Redesigning a nanobody against a scallop dynein

The target, from axonemal dynein heavy chain 6 of Mizuhopecten yessoensis: MDKVKKSDLVELKALNAPPQDVKEILAATMTLLGKENARDYRTAKRELGSSTFLKTLSTFDVDSVSVEAAKKANEYIQGITVESVRKVSGASVSMFCWVQDVISQTEQIVIDFRAT

The starting nanobody: QVQLQESGGGLVQAGGSLRLSCTVSGRTSDYYSFGWFRQAAGKGREFVAAMSGLFGRTYHTDSVKGRFTISKDSAKNTMYLQMNSLKPEDTAVYYCAHGRASLPGFSLETVDNWGQGTQVTVSS

Predicted starting complex, target first:
């Protein structure tokens, strides 16, 4: 798994007019983090600027994600692939993978809970 | 007990289309993954496509991407595989599969229930 790096955050923060796929990935990230106004790019810019943001992602508690948040985040990234993201923003690839991993883990947690 | 029944197989010319159906009976949950596997004569059973039940995420093996589409009709408890631009190498017995693992963990080892299979034969 490619981890989100500080250099990725620096590049993402520097974007004045990010491509749509990058906006959707950031909206999905903010949604999974429980942020209000998750689709507003200013929300993502503020969070990317936090000195603790990398730690937040690396220590993120997947159990905190509601089913509704995971479904919404999944809707934002529908149709986006690693290949398409790399073509428009190499820095966004690691964040896209993080989003996909969180959504997948949330789904598995629900499946496991209901199997017990 | 969950039972799966495939239908829609048959003989078709290369370039043609078929739509496979898989009807689910018994107690199951919308949270489980469904998929299609296939087995050509003399070969192992291989993954074709799957859909997660909870979030509707879909995956397709590379050789069918862009040609096959997996879908579901929850009201009819039926899963579909739309197969377009068929090639002779798509000839196989196609099996419907049901399992509790989420994607990408849906594999031969994680399938809980199999259908009986439906033959698809693509002539040149």
């Amino acid at each position: 798994m490619d981890k989100v790096k500080k250099s990725d955050l620096v590049e993402l923060k520097a974007l004045n007019a990010p491509p749509q796929d990058v906006k959707e990935i950031l909206a999905a990230t903010m949604t999974l983090l429980g942020k209000e106004n998750a689709r507003d790019y200013r929300t993502a810019k503020r969070e990317l600027g936090s000195s603790t943001f990398l730690k937040t992602l690396s220590t993120f508690d997947v159990d905190s994600v509601s089913v509704e948040a995971a479904k919404k985040a999944n809707e934002y990234i529908q149709g986006i692939t690693v290949e398409s993201v790399r073509k428009v923003s190499g820095a966004s690839v690691s964040m896209f993978c993080w989003v996909q991993d969180v959504i997948s883990q949330t789904e598995q947690i629900v499946i496991d809970f209901r199997a017990t | 007990q969950v039972q799966l029944q495939e239908s829609g197989g048959g003989l078709v010319q290369a370039g043609g289309s078929l739509r496979l159906s898989c009807t689910v009976s018994g107690r199951t949950s919308d949270y489980y993954s469904f998929g299609w596997f296939r087995q050509a004569a003399g070969k192992g059973r291989e993954f074709v496509a799957a859909m997660s039940g909870l979030f509707g995420r879909t995956y397709h093996t590379d050789s069918v991407k862009g040609r096959f589409t997996i879908s579901k009709d929850s009201a009819k408890n039926t899963m579909y595989l739309q197969m377009n631009s068929l090639k002779p190498e798509d000839t196989a017995v196609y099996y419907c599969a049901h399992g509790r693992a989420s994607l990408p963990g849906f594999s031969l080892e994680t399938v809980d229930n199999w259908g009986q299979g439906t033959q698809v034969t693509v002539s040149s």

The site is a helical surface of the target, taking in Ala70, Lys71, Asn74 and the stretch from Ile103 to Arg114. The nanobody reaches it with all three binding loops: CDR1, CDR2 and CDR3. Residues are numbered sequentially along each chain, not by an antibody scheme. Every structure here, and every verdict on whether binding rises, falls or holds, comes from computation rather than measurement.

The first design makes three replacements: F55W in CDR2, and S102A and F106L in CDR3. Phe55 lies against the target's Ala70, Lys71, Ile103 and Glu107, Ser102 meets target Glu107 and Gln108, and Phe106 has no lasting contact. The combination is predicted to strengthen binding and becomes the current lead. Trp55 keeps the old contacts, including backbone hydrogen bonds to target Asn74 and Glu107, and adds Thr106. Ala102 only grazes Gln108, and Leu106 stays clear. The larger ring may cover the helices better, though the three effects cannot be separated.

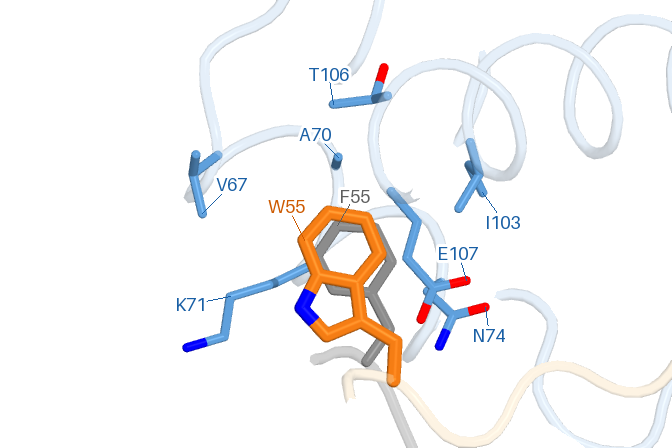
F55W, with the old side chain gray, the new one orange, and target residues including Ala70, Lys71 and Thr106 blue. Dashes in these pictures mark polar contacts in a single prediction; the text counts only contacts that most of the models share.

Next comes L54E in CDR2, where Leu54 rests on the target's Glu107, Val110 and Ile111. Binding is predicted to weaken sharply, and no reliable pose emerges. A carboxylate probably suits neither the two hydrophobic neighbors nor the like charge of Glu107.

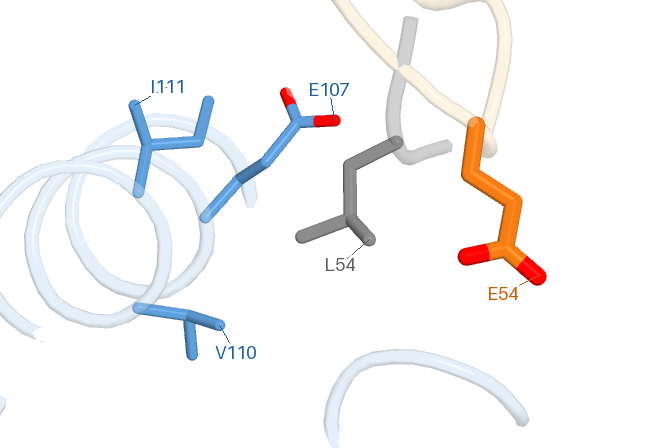
L54E laid onto the earlier pose, beside target Glu107, Val110 and Ile111.

Another design pairs L54F, on that same patch, with L103M in CDR3, where Leu103 touches the target's Ser104, Gln105 and Gln108. The pair is predicted to weaken binding greatly, leaving the pose uncertain. Both new residues are hydrophobic, so shape may be the trouble at either position.

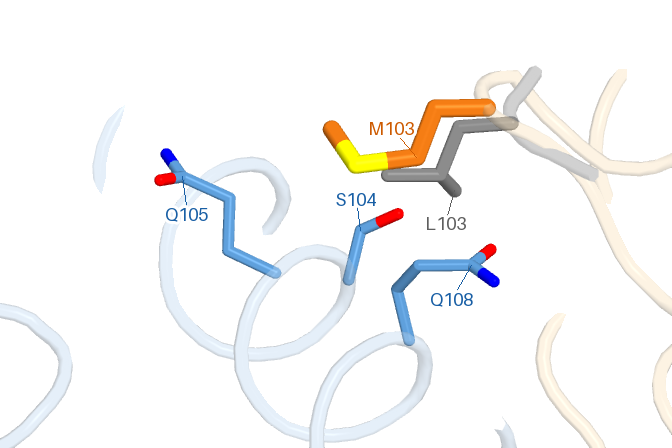
L103M near target Ser104, Gln105 and Gln108.

R57G removes a CDR2 side chain. Arg57 hydrogen-bonds to the target's Asn74, Ser104 and Gln100 backbone, and lies along Ile103 and Glu107. The prediction is much weaker binding, with no dependable pose. Arginine offers a long stem for packing and a tip rich in hydrogen-bond donors, and losing these likely explains the drop.

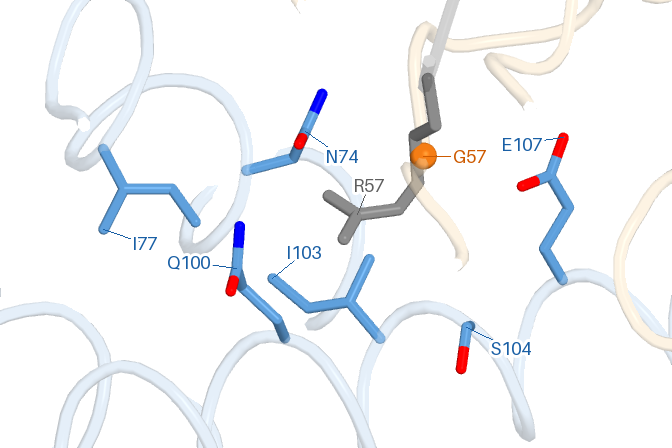
R57G among target Asn74, Gln100, Ile103, Ser104 and Glu107.

In CDR1, Y31E replaces a tyrosine that leans on the target's Ile111 and Arg114. This is predicted to strengthen binding, and the design becomes the current lead. Glu31 keeps only the Ile111 contact. A negative charge near Arg114 could be favorable, but Glu31 shows no salt bridge, so the contacts leave the gain unexplained.

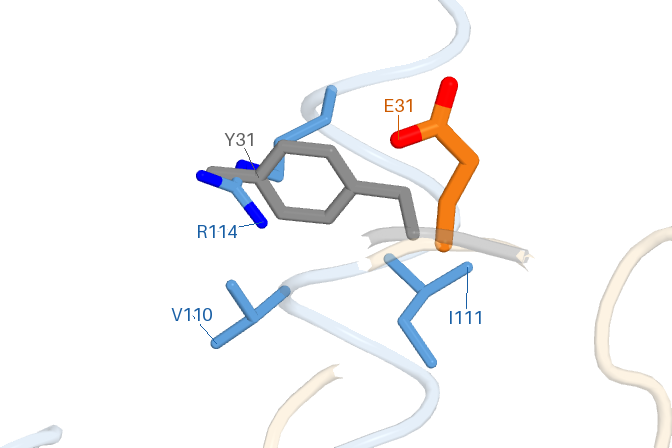
Y31E beside target Val110, Ile111 and Arg114.

L54G and W55H change neighboring CDR2 residues, which together cover target residues from Ala70 and Lys71 across to Val110 and Ile111. Predicted binding weakens steeply, and the nanobody finds no convincing placement. Glycine and the smaller, more polar histidine presumably bury much less hydrophobic surface.

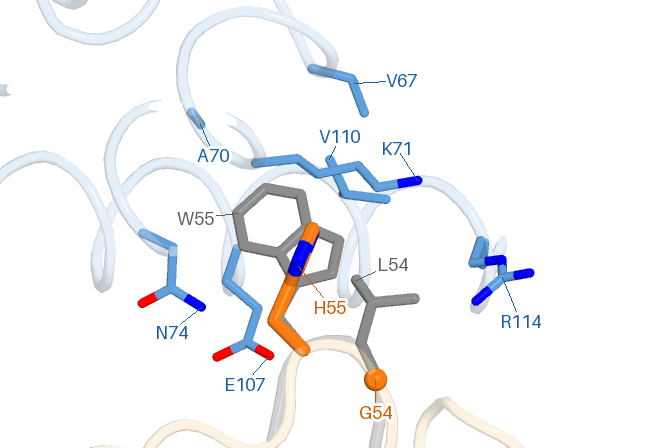
W55H and L54G laid onto the earlier pose, near target Ala70, Lys71, Glu107 and Val110.

Y59S shortens a CDR2 tyrosine that both touches and hydrogen-bonds to the target's Ser104. It is predicted to weaken binding substantially. Ser59 makes no lasting contact, Arg57 loses its own bond to Ser104, and the CDR3 contacts with Gln108 shift. Serine keeps a hydroxyl but apparently lacks the reach to use it, and the ring may also brace Arg57.

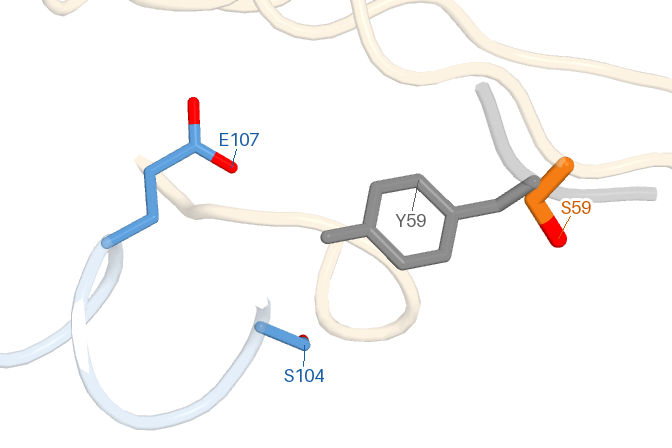
Y59S near target Ser104 and Glu107.

The next design combines W55L with A101G and L106F in CDR3. Trp55 spans the target's helices, Ala101 touches target Ile111 and bonds to Gln108 through its backbone, and Leu106 sits off the interface. Binding is expected to weaken markedly, and the pose is unresolved. Lost ring surface or a floppier CDR3 could each contribute.

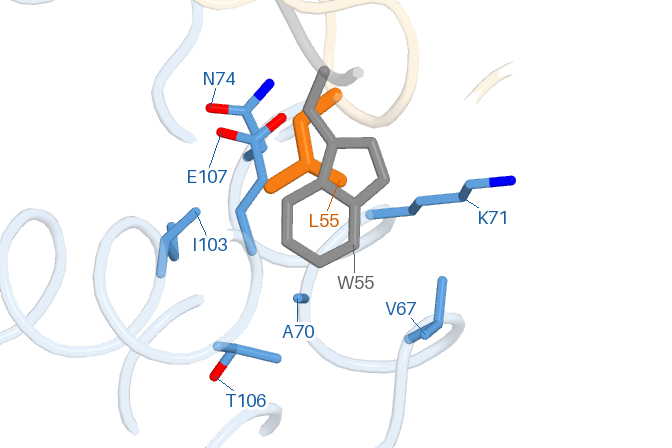
W55L facing target Ala70, Lys71, Ile103, Thr106 and Glu107.

G56H, R57N and R100A arrive together. Gly56 just brushes the target's Glu107, Arg57 bonds to target Asn74, Gln100 and Ser104, and Arg100 in CDR3 touches target Ala115. The set is predicted to weaken binding severely, with no trustworthy pose. Asparagine is probably too short to bridge arginine's partners, although the other replacements may share the blame.

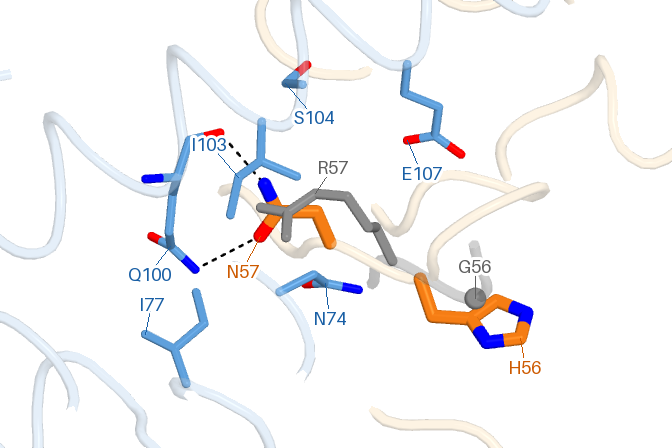
R57N and G56H near target Asn74, Gln100, Ser104 and Glu107.

W55H, R57T and A102T alter the broad ring, the hydrogen-bonding arginine and an alanine at the edge of the target's Gln108. The model predicts far weaker binding and cannot settle on a pose. Shrinking two well-connected CDR2 residues at once is a plausible cause.

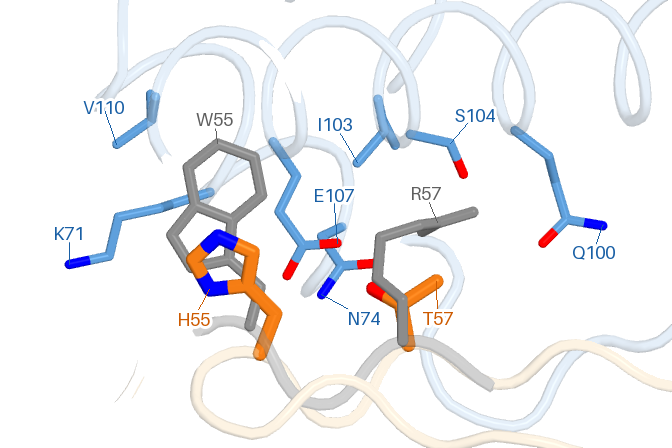
W55H and R57T laid onto the earlier pose, near target Lys71, Asn74, Ile103 and Glu107.

R57W, Y59F and R100K change both CDR2 residues that bond to the target's Ser104, plus the arginine on target Ala115. A large weakening of binding is predicted, without a credible pose. Phenylalanine lacks tyrosine's hydroxyl and tryptophan cannot copy arginine's spread of donors, so the polar network probably suffers.

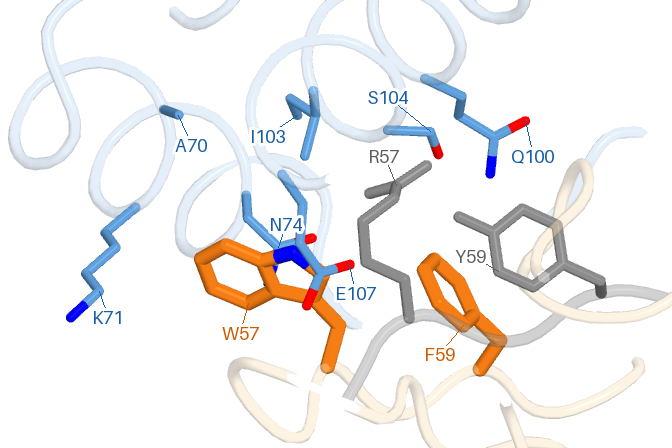
R57W and Y59F near target Asn74, Gln100, Ser104 and Glu107.

D30F and R57L exchange charged residues for hydrophobic ones. Asp30 in CDR1 forms a salt bridge with the target's Arg114, while Arg57 bonds to target Asn74, Gln100 and Ser104. The design is predicted to weaken binding heavily. Phe30 rests on Arg114, and Leu57 on Ile103, Ser104 and Glu107, but their predecessors' polar bonds are gone. Packing alone seems a poor substitute.

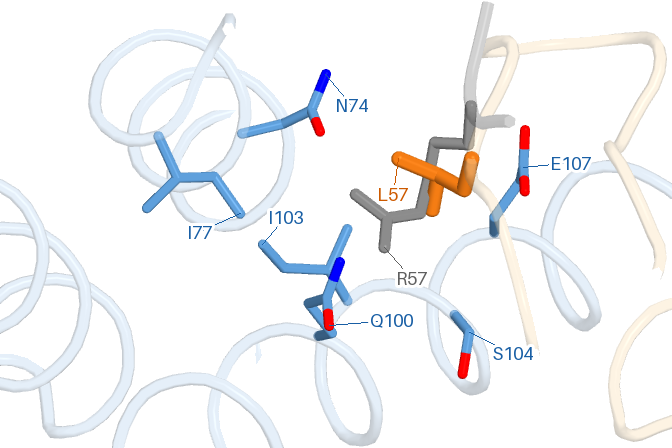
R57L among target Asn74, Gln100, Ile103, Ser104 and Glu107.

S52T and L103V each introduce a beta-branched residue. Ser52 in CDR2 hydrogen-bonds to the target's Glu107, and Leu103 lies on target Ser104, Gln105 and Gln108. Together they are predicted to strengthen binding, and this design takes over as the current lead. Thr52 keeps the bond and adds packing against Glu107, while Val103 moves to target Asp112. Nearby, Trp55 trades target Ile103 for Val67, Tyr59 now bonds to the backbone of Ser104 and touches Gln108, and Ala101 loses its bond to Gln108. Threonine's extra methyl, a resettled CDR3, or both could be responsible.

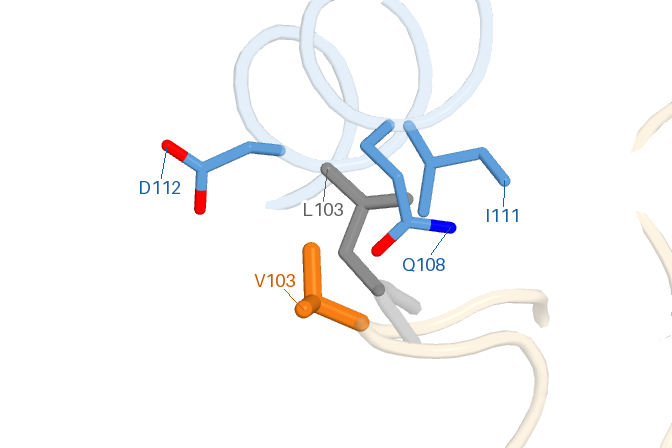
L103V, with the old binder laid onto the new pose, near target Gln108, Ile111 and Asp112.

T52I and A101L enlarge the residues on the target's Glu107 and Ile111, respectively. Predicted binding becomes much weaker, and no clear pose remains. Isoleucine cannot make the side-chain hydrogen bond that serine and threonine both supply, and leucine may crowd a spot that fits alanine.

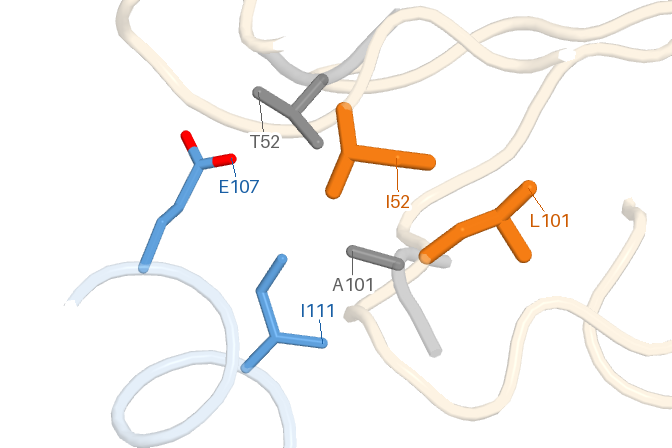
T52I and A101L laid onto the earlier pose, beside target Glu107 and Ile111.

W55Y is then tried with Y59L. Trp55 touches the target's Val67, Ala70, Lys71, Thr106 and Glu107, and Tyr59 bonds to target Ser104, Glu107 and Gln108. This is predicted to weaken binding drastically, leaving the placement in doubt. Leucine has no hydroxyl for those bonds, and tyrosine at 55 may put one against a largely nonpolar patch.

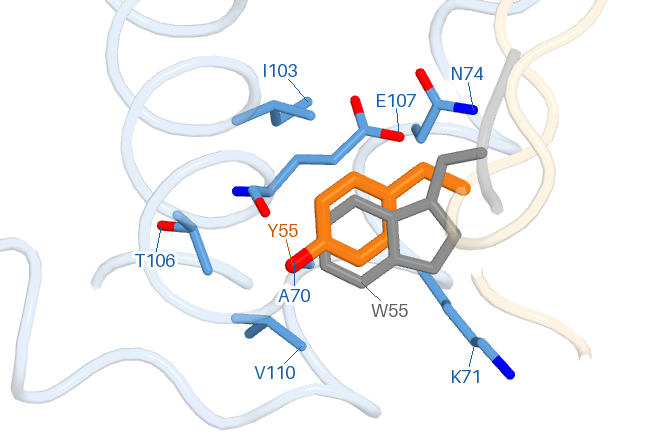
W55Y facing target Ala70, Lys71, Thr106 and Glu107.

D30N swaps the aspartate paired with the target's Arg114 for its neutral counterpart. Binding is predicted to weaken by a wide margin. Asn30 still hydrogen-bonds to Arg114, but the salt bridge is lost, and CDR2 shifts, costing Tyr59 its bond to Glu107. Since the two side chains are nearly the same shape, charge is the likely difference.

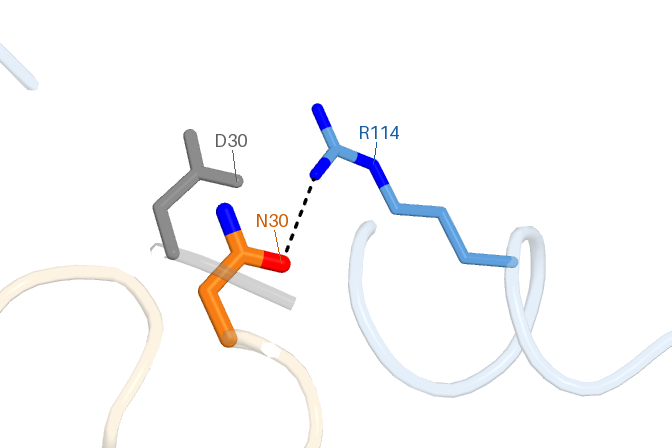
D30N beside target Arg114.

L54I, R57K and P104L follow. Leu54 rests on the target's Glu107 and Val110, Arg57 bonds to target Asn74, Gln100 and Ser104, and the backbone of Pro104 in CDR3 bonds to target Gln108. The expected result is greatly weakened binding, with no firm pose. Lysine keeps the charge but not arginine's flat, forked tip. Altered branching at 54 or the loss of proline's rigidity may matter too.

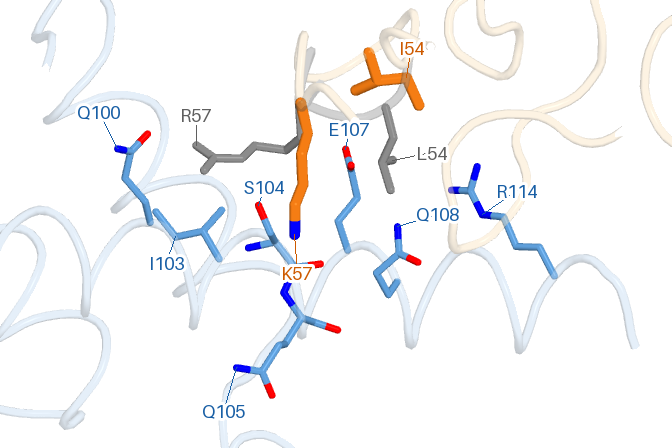
R57K and L54I laid onto the earlier pose, near target Gln100, Ile103, Ser104 and Glu107.

L54E, W55Y and Y59Q rework CDR2, where leucine, tryptophan and tyrosine all contact the target's Glu107 and the surface around it. They are predicted to weaken binding strongly, and the pose is again unreliable. L54E caused a large drop by itself in an earlier lead, so it may be enough here.

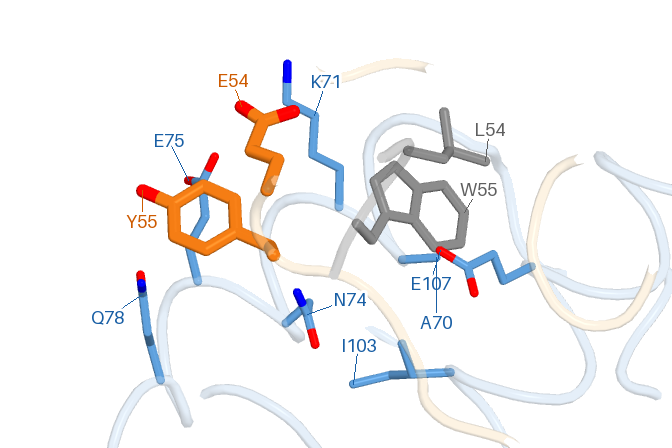
W55Y and L54E laid onto the earlier pose, near target Ala70, Lys71, Asn74 and Glu107.

The best design overall carries Y31E, S52T, F55W, S102A, L103V and F106L. It is predicted to bind far more strongly than the starting nanobody, with a confidently modelled interface.

Its sequence: QVQLQESGGGLVQAGGSLRLSCTVSGRTSDEYSFGWFRQAAGKGREFVAAMTGLWGRTYHTDSVKGRFTISKDSAKNTMYLQMNSLKPEDTAVYYCAHGRAAVPGLSLETVDNWGQGTQVTVSS

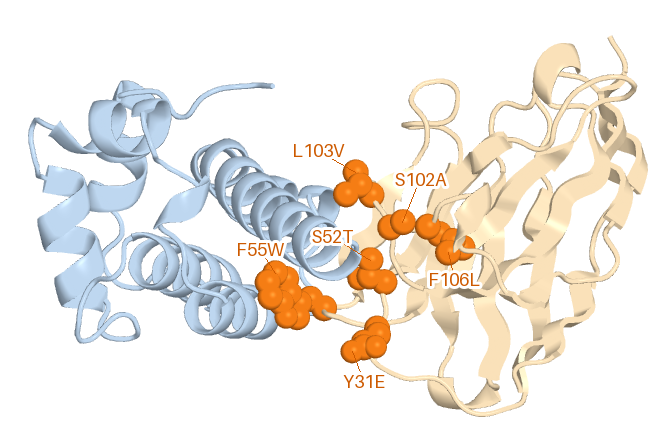
The final complex, with the target pale blue, the binder pale orange, and side chains that differ from the start as orange spheres.

For this target, the predictions favor a CDR2 that surrounds Glu107 with both packing and hydrogen bonds. That means a small hydroxyl-bearing residue at binder position 52, leucine at 54 against target Val110, and a broad ring at 55, tryptophan in the best design, over target Val67, Ala70, Lys71 and Thr106. They favor arginine at 57 to link target Asn74, Gln100 and Ser104, and tyrosine at 59 to reach target Ser104, Glu107 and Gln108.

In CDR1, the predictions favor aspartate at 30 opposite the target's Arg114, and glutamate over tyrosine at 31. The best CDR3 uses compact residues, with Ala101, Val103 and Pro104 meeting target Ile111, Asp112 and Gln108, respectively, though none was tested alone.

The clearest things to avoid, each isolated by a single replacement, are an acid at 54, stripping the side chain from 57, shortening 59 and neutralizing 30. Designs with histidine, leucine or tyrosine at 55, or any other substitute tried at 54, 57 or 59, are also predicted to bind much more weakly, but that evidence comes from combined replacements.